Student: The target is a bacterial rhodanese-related sulfurtransferase: MMTTLTLSSDELVRRAKARIESLTAEDAVALLDDPGTRFVDLRDVRELQREGTVPGALHCPRGMLEFWVDPDSPYHKEAFDTGQRFVLFCALGHRSALATQQLVEMGFGPVCDIEGGFKAWREAGGAVDKKD

The starting nanobody is: QVQLVESGGGMVQPGGSLRLSCAASGFTFEDYSMSWVRRAPGKGPEWVSDIMAKSGKMYYADSVKGRFTISRDNAKNTLYLQMNSLKPEDTALYYCVKIGKVTKSMNGSWGQGTQVTVSS

Structure prediction before any mutation:
Amino acid sequence: MMTTLTLSSDELVRRAKARIESLTAEDAVALLDDPGTRFVDLRDVRELQREGTVPGALHCPRGMLEFWVDPDSPYHKEAFDTGQRFVLFCALGHRSALATQQLVEMGFGPVCDIEGGFKAWREAGGAVDKKD
Amino acid sequence: QVQLVESGGGMVQPGGSLRLSCAASGFTFEDYSMSWVRRAPGKGPEWVSDIMAKSGKMYYADSVKGRFTISRDNAKNTLYLQMNSLKPEDTALYYCVKIGKVTKSMNGSWGQGTQVTVSS
Repeated sequence: MMTTLTLSSDELVRRAKARIESLTAEDAVALLDDPGTRFVDLRDVRELQREGTVPGALHCPRGMLEFWVDPDSPYHKEAFDTGQRFVLFCALGHRSALATQQLVEMGFGPVCDIEGGFKAWREAGGAVDKKD
Repeated sequence: QVQLVESGGGMVQPGGSLRLSCAASGFTFEDYSMSWVRRAPGKGPEWVSDIMAKSGKMYYADSVKGRFTISRDNAKNTLYLQMNSLKPEDTALYYCVKIGKVTKSMNGSWGQGTQVTVSS
């Protein structure tokens, strides 16, 4: 008998999207130069190296996020202490939806993500920073 | 020079209302998205709300959704924040913020702030 998940990944993402704020890619692009906004790239480092990232974005791999935002964690990063609104993104907006919901549940904020992820960012004409 | 001058703050009882205004000058107001940010005593700045110039969408922090309404009047170069059902936790200095390229001047992207105090 095959093991059947009680919750699919698609359903988890759908539930997350219903509970978080998401920016359209157009609005996210307009915020690139906003001093009150910090973009956070959750993708794997190889995705950034191959495709580039949002200029000025903080790279925080999805697996470390909860520990980097927590000021009581030994892994805490001061970049999360600036008082800015944090805009998370991944490739397509699925990982970032789950991550955003988790941060909201932790009481971290302000936080939202980009609907459609880096793909939608590029399609909306967003600037791309290609660095190693 | 960009100038943003906030007004409309004051002292109010819990459950009360205030309307904040921000007079903008020195830039083409209608071309820029605008924001409200607040700073409570002993705390860092907290983003409150945006109104986007191009899409017209309005975004709110969860702590103020349903109670605060951001709006703008492009003909008067003025940004507004209608604050209803005020709570003691809303006590803060409220700043008007121009979204866009940051200047390094204190007269750049931020106003001087207007104090809102909510206490019984």

Tutor: All structures and binding outcomes here are computed predictions, not measurements.

Student: What does M52I in the binder's CDR2 do?

Tutor: It is predicted to stabilize the complex greatly, and this variant becomes the parent. Methionine and isoleucine both rest against target D27 and L31, so the partners are unchanged. The shorter, branched isoleucine may fit this helix more snugly and have less flexibility to lose on binding.

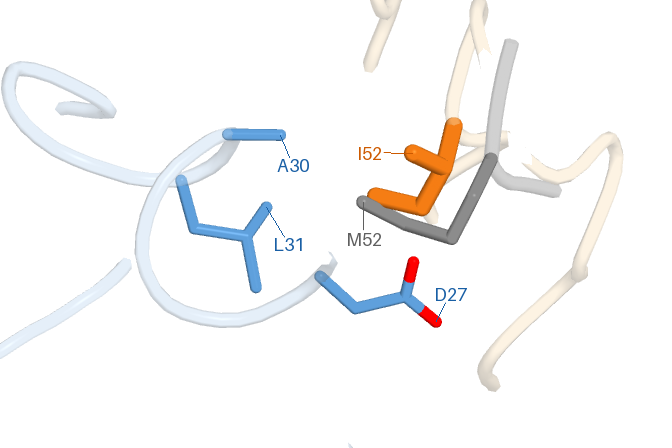
M52I is shown beside target D27, A30 and L31, with the old side chain gray, the new one orange and target residues blue. In every panel, a dashed line is a polar contact in that particular model; only those that persist from model to model count as bonds in the text.

Student: What about Y59D with I99D?

Tutor: The pair is predicted to destabilize the complex severely. In the parent, binder Y59 lies against target L23 and D27 and hydrogen-bonds to D27, while I99 in CDR3 meets target L31 and D34. The variant cannot be placed reliably. Both mutations trade packing surface for negative charge near a target aspartate, so either could be responsible.

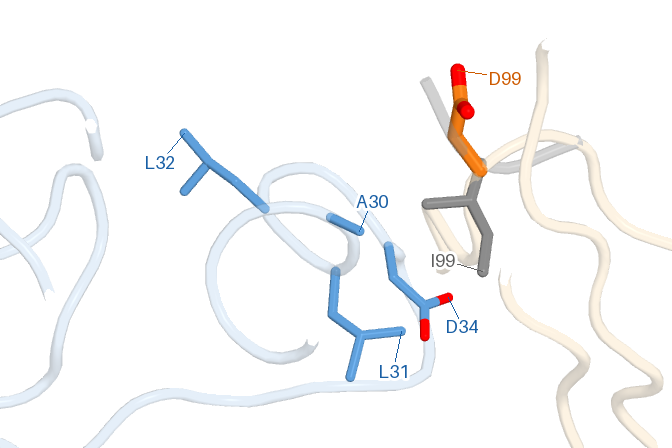
I99D is overlaid on the parent's pose near target A30, L31, L32 and D34.

Student: And K57R together with I99V?

Tutor: This variant is predicted to stabilize the complex, and both mutations are carried forward. In CDR2, K57 only grazes target T24 and D27, whereas R57 hydrogen-bonds to T24 and forms a salt bridge with D27. Binder V99 keeps the packing on target L31 and D34. Arginine's broad guanidinium group can engage neighboring partners together, a plausible source of the gain, though neither mutation is isolated.

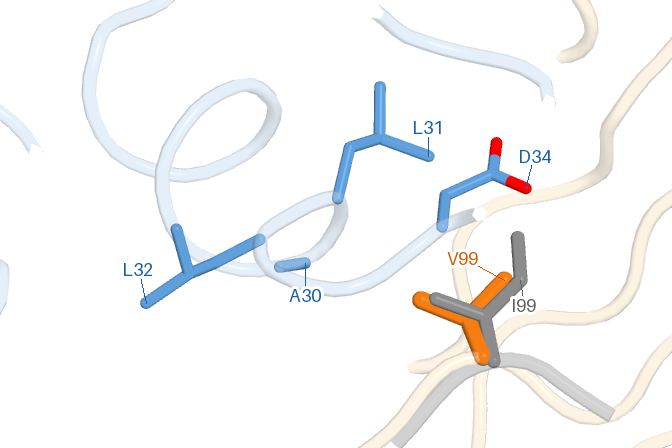
I99V is shown with target A30, L31, L32 and D34.

Student: How does V99Y fare on its own?

Tutor: It is predicted to destabilize the complex sharply. Binder V99 fits against target L31 and D34, but with tyrosine no dependable binding arrangement emerges. The likely reading is that this spot accepts an aliphatic side chain and lacks room for a large aromatic ring.

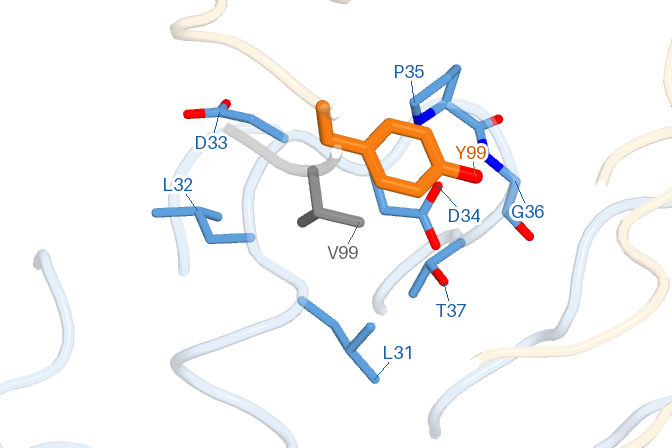
V99Y is laid onto the parent's pose beside target residues L31 through T37.

Student: What happens with S35T and Y59P?

Tutor: Together they are predicted to destabilize the complex heavily. S35 in CDR1 only brushes target D34, while binder Y59 supplies packing and a hydrogen bond at target D27. The variant's contacts are uncertain. Proline removes both the aromatic ring and its hydroxyl and may distort the backbone, although threonine could contribute too.

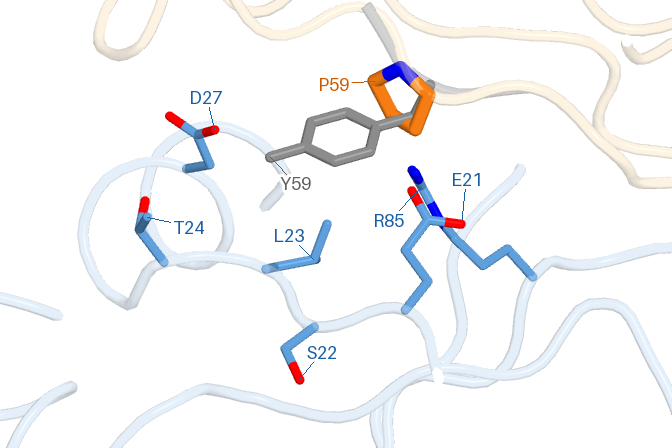
Y59P is overlaid on the parent's pose near target L23, T24 and D27.

Student: Suppose the binder takes S55D and Y59F.

Tutor: The prediction is that they strongly destabilize the complex. The hydroxyls of binder S55 and Y59 both hydrogen-bond to target D27, and the variant has no trustworthy placement. Phenylalanine keeps the ring but cannot donate that bond, and aspartate replaces the other donor with a charge that probably repels D27.

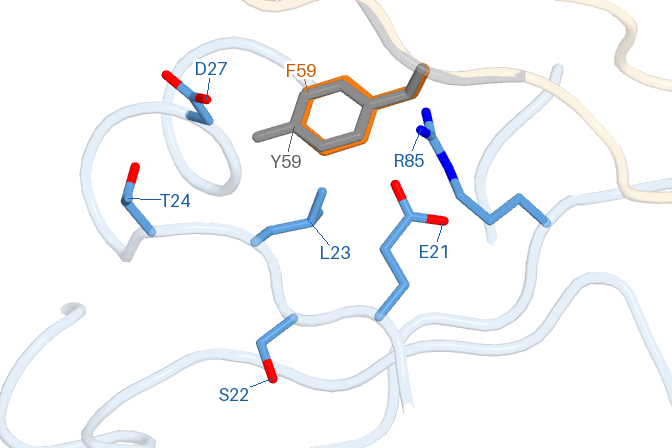
Y59F is set on the parent's pose beside target L23, T24 and D27.

Student: What about R57K with K101T?

Tutor: These are predicted to destabilize the complex markedly. Binder R57 holds target T24 and D27, whereas lysine merely skims D27. In CDR3, threonine loses the faint contact K101 has with target D33. Positive charge alone seems insufficient at binder position 57, consistent with the earlier K57R variant, but K101T may share the cost.

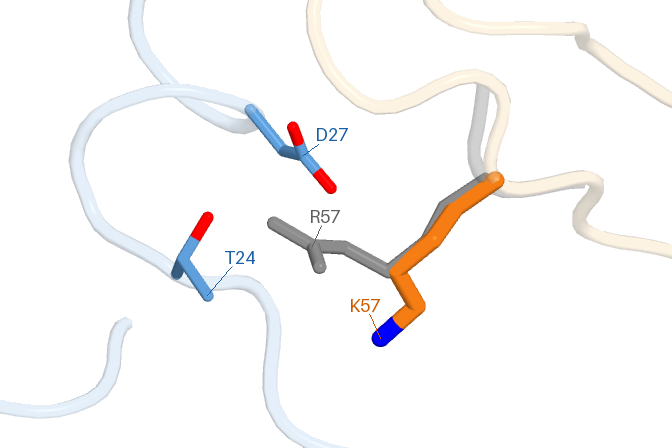
R57K is shown next to target T24 and D27.

Student: How do S35Y, I52H, G100H and K101N behave together?

Tutor: They are predicted to destabilize the complex greatly. In the parent, I52 sits against target D27 and L31, S35 lightly touches target D34, and G100 and K101 graze target D33. No reliable contacts can be assigned to the variant. A polar ring replacing isoleucine could spoil the packing, and the other new rings could crowd the interface.

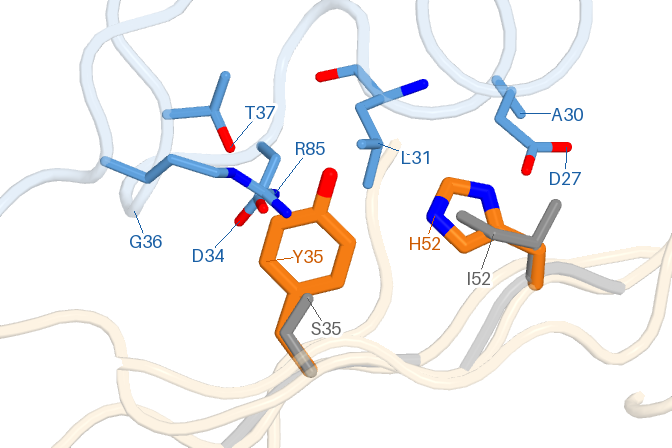
I52H and S35Y are overlaid on the parent's pose near target D27, L31, D34 and R85.

Student: And S33T, M58I, V99L and K101T?

Tutor: This set is predicted to destabilize the complex substantially. Binder T33 brushes target L31 as well as A30, binder L99 still meets target L31 and D34, and binder position 58 has no lasting contact either way. Binder T101 loses the light touch on target D33. Elsewhere, framework W47 loses its packing on target Q84, and framework K65 its salt bridge to target E21. That suggests a shift in how the binder sits, with no single mutation clearly responsible.

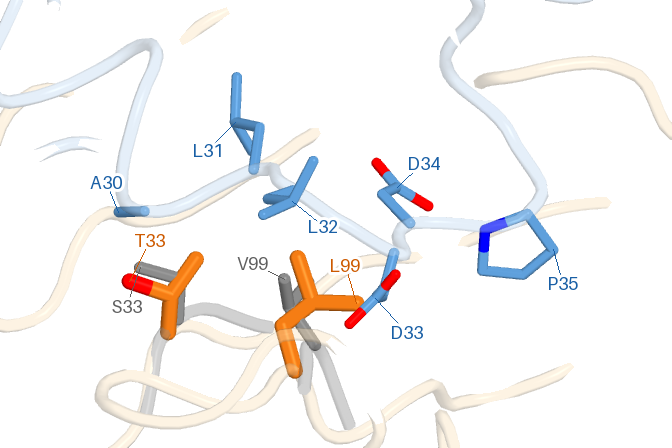
V99L and S33T are shown with target residues A30 through P35.

Student: What if V99L is paired with G108P?

Tutor: Predicted stability is essentially unchanged, so the parent stays. Binder L99 keeps target D34 but loses L31, while P108 in CDR3 reaches target P35, where glycine has no steady contact. Binder I52 and V102 also pick up target A30 and V29, respectively. Added contacts need not add stability, and leucine at 99 appears tolerable in this setting.

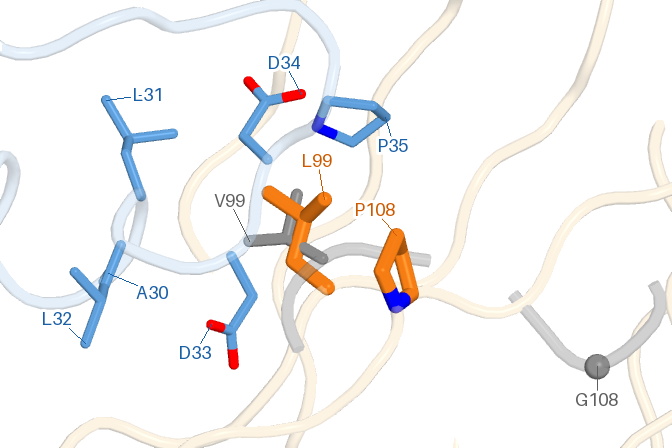
V99L and G108P are shown with target residues A30 through P35.

Student: What comes of S55R with K101H?

Tutor: The combination is predicted to destabilize the complex severely. Binder S55 hydrogen-bonds to target D27 and binder K101 just reaches target D33, but the variant's position is unresolved. Arginine might seem suited to an acidic surface, yet it may be too long to replace serine's close hydrogen bond. The histidine's share is unknown.

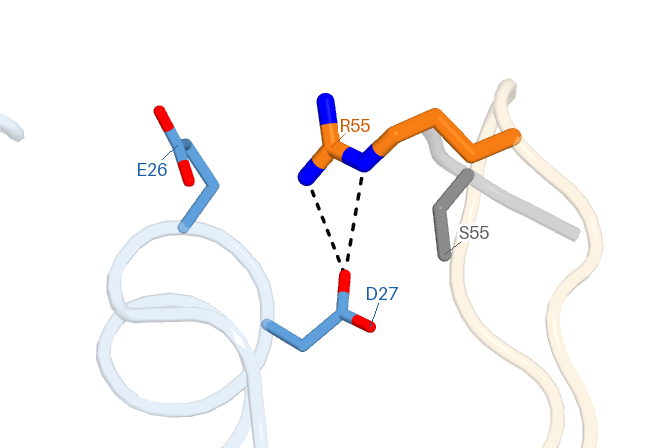
S55R is shown beside target E26 and D27.

Student: How about I52S alone?

Tutor: That mutation is predicted to destabilize the complex strongly. Binder I52 covers target D27 and L31, and the serine variant finds no convincing fit. Small, polar serine presumably leaves that leucine poorly covered. With methionine also ranking well below isoleucine, both nonpolar bulk and shape seem to matter.

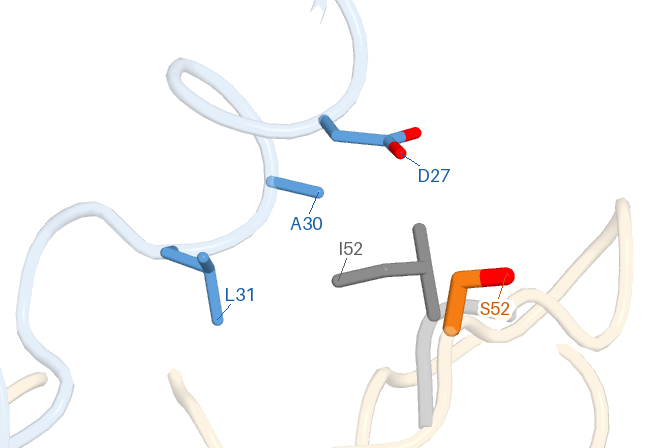
I52S is laid onto the parent's pose near target D27, A30 and L31.

Student: What do S35R and D50Y do?

Tutor: They are predicted to destabilize the complex by a wide margin. D50 in CDR2 forms a salt bridge with target R85, despite lying near the like charge of target D34, which binder S35 grazes. The new contacts are uncertain. Tyrosine removes that repulsion but also the salt bridge, and an arginine at 35 may crowd the site or repel target R85.

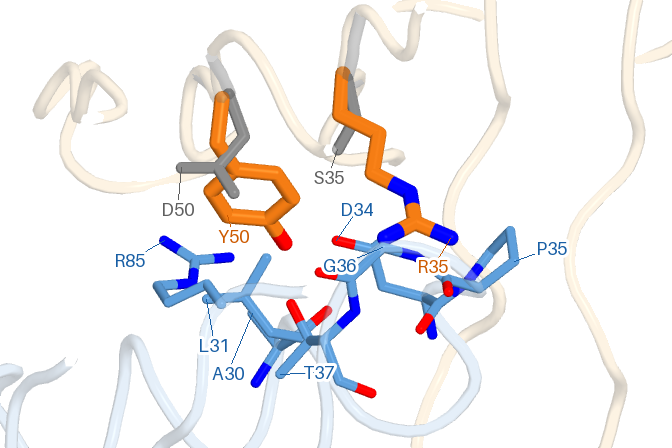
D50Y and S35R are overlaid on the parent's pose near target L31, D34 and R85.

Student: And S35H with G100L?

Tutor: This pair is predicted to destabilize the complex greatly. Binder S35 and G100 make only glancing contact with target D34 and D33, respectively, and the variant has no well-defined placement. Losing such light contacts hardly explains the result. Smallness may matter at either position, or glycine may permit a CDR3 shape that leucine resists.

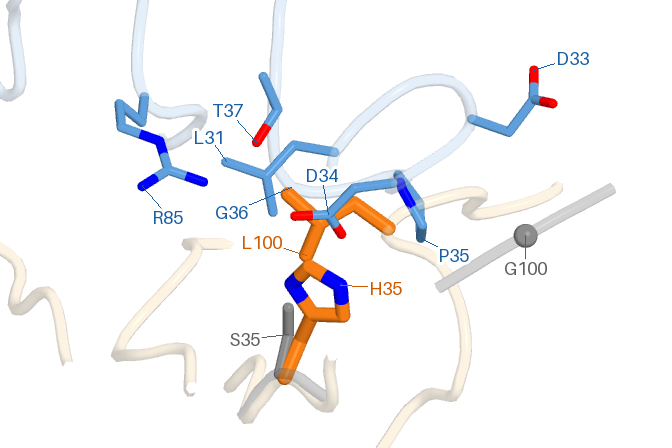
S35H and G100L are set on the parent's pose near target D33, D34, P35 and R85.

Student: What about combining Y59F and V99Y?

Tutor: Again the mutations are predicted to destabilize the complex heavily, leaving no reliable arrangement. Phenylalanine lacks the hydroxyl that binder Y59 offers target D27, and tyrosine adds bulk where binder V99 meets target L31 and D34. Since V99Y is very costly alone, this says little about Y59F.

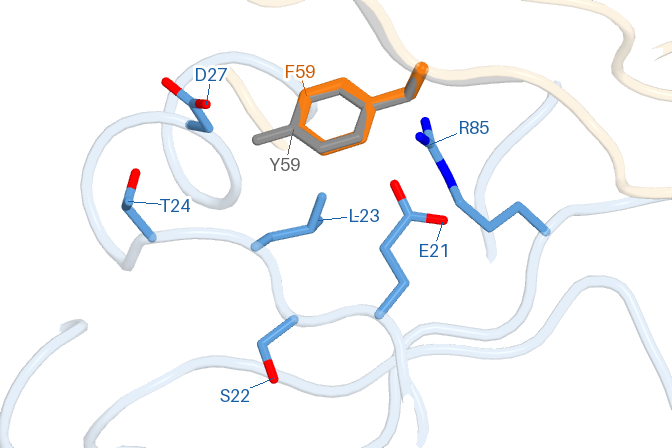
Y59F is overlaid on the parent's pose beside target L23, T24 and D27.

Student: How does a variant with E30S, V99I, K101S and N107G compare?

Tutor: It is predicted to stabilize the complex and becomes the parent. Binder I99 meets target L31 and D34 as valine does, and binder S101 grazes target D33 as lysine does. Binder positions 30 and 107 have no steady contact before or after, and framework W47 loses its packing on target Q84. The contacts do not explain this gain.

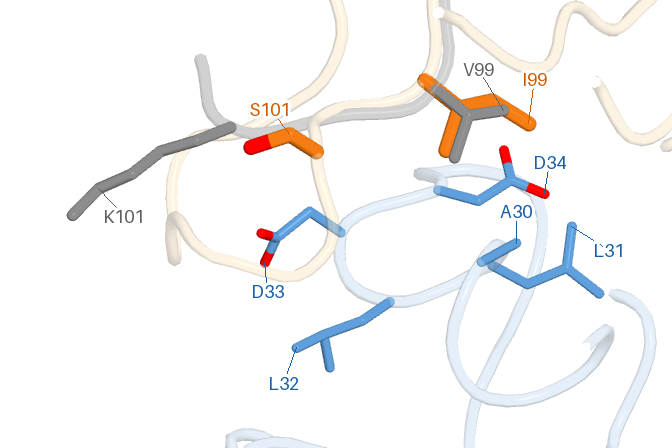
V99I and K101S are shown with target residues A30 through D34.

Student: What follows from S101D with V102H?

Tutor: These are predicted to stabilize the complex further, and both are kept. In CDR3, V102 has no lasting contact, but H102 nestles against target L32 and A127 and hydrogen-bonds to target D33, including through the backbone. Binder D101, like serine, only skims D33, and binder I99 loses target L31. Histidine's ring offers both packing surface and polar atoms, so it probably drives the gain, though it is not tested alone.

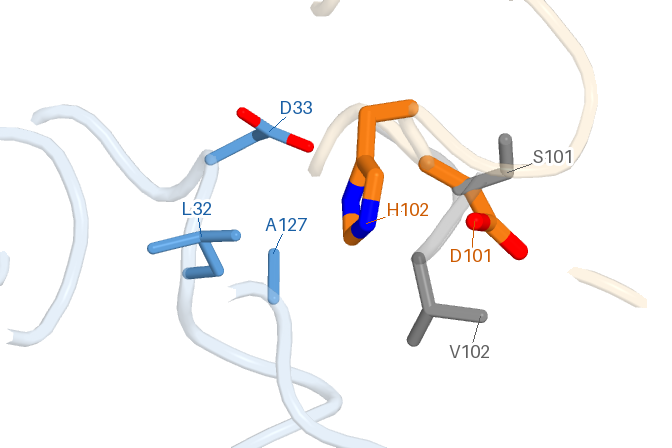
V102H and S101D are shown near target L32, D33 and A127, with the old binder laid onto the new pose.

Student: And K54H, R57T, Y59N and I99H?

Tutor: Together they are predicted to destabilize the complex severely. In the parent, K54 brushes target E26, R57 bonds to target T24 and D27, Y59 engages target L23 and D27, and I99 rests on target D34. The variant cannot be positioned with confidence. Threonine and asparagine are probably too short to preserve the network around target D27, and the histidines may add to the loss.

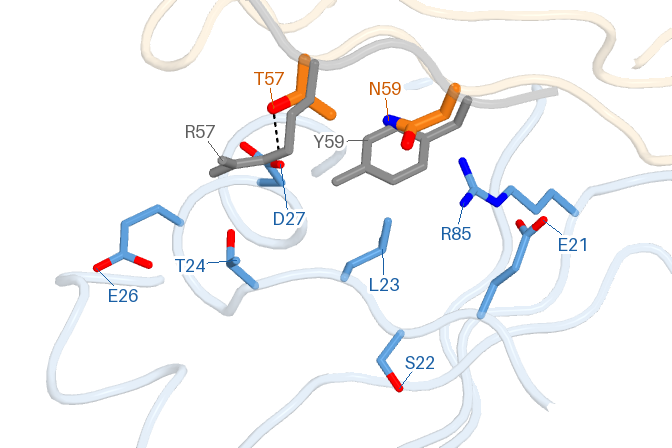
Y59N and R57T are shown near target L23, T24, E26 and D27.

Student: Which design ranks best overall?

Tutor: The one carrying E30S, M52I, K57R, K101D, V102H and N107G, with position 99 back at isoleucine. Relative to the start, these mutations are predicted to stabilize the complex greatly, and the modelled interface is confident. Its sequence is: QVQLVESGGGMVQPGGSLRLSCAASGFTFSDYSMSWVRRAPGKGPEWVSDIIAKSGRMYYADSVKGRFTISRDNAKNTLYLQMNSLKPEDTALYYCVKIGDHTKSMGGSWGQGTQVTVSS

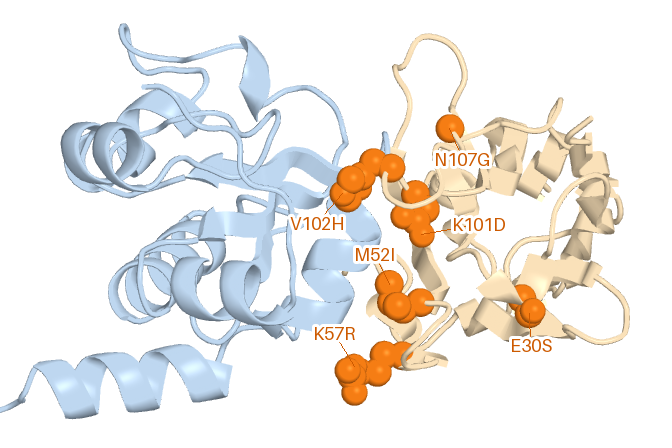
The whole final complex is shown with the target pale blue, the binder pale orange and side chains that differ from the start as orange spheres.

Student: So what does this target want from a binder?

Tutor: The predictions favor a CDR2 that surrounds target D27 with polar partners: hydroxyls from binder S55 and Y59, and a salt bridge from binder R57, which also reaches target T24. Beside them, they favor branched, nonpolar I52 against target L31, the clearest benefit from a single mutation. Binder D50 and K65 pair with the opposite charges of target R85 and E21, and framework W47 lies against target R85 and P110 while bonding backbone to backbone with target G83.

In CDR3, they favor an aliphatic residue such as isoleucine or valine at 99 against target D34, and histidine at 102 reaching target L32, D33 and A127. Binder V97 and W110 cover target P35.

They argue directly against serine at binder position 52 and tyrosine at 99. Less certainly, because those mutations come in combinations, they disfavor enlarging binder S35 or G100, putting aspartate at 55, 59 or 99, and giving up the polar contacts of binder D50, S55, R57 or Y59.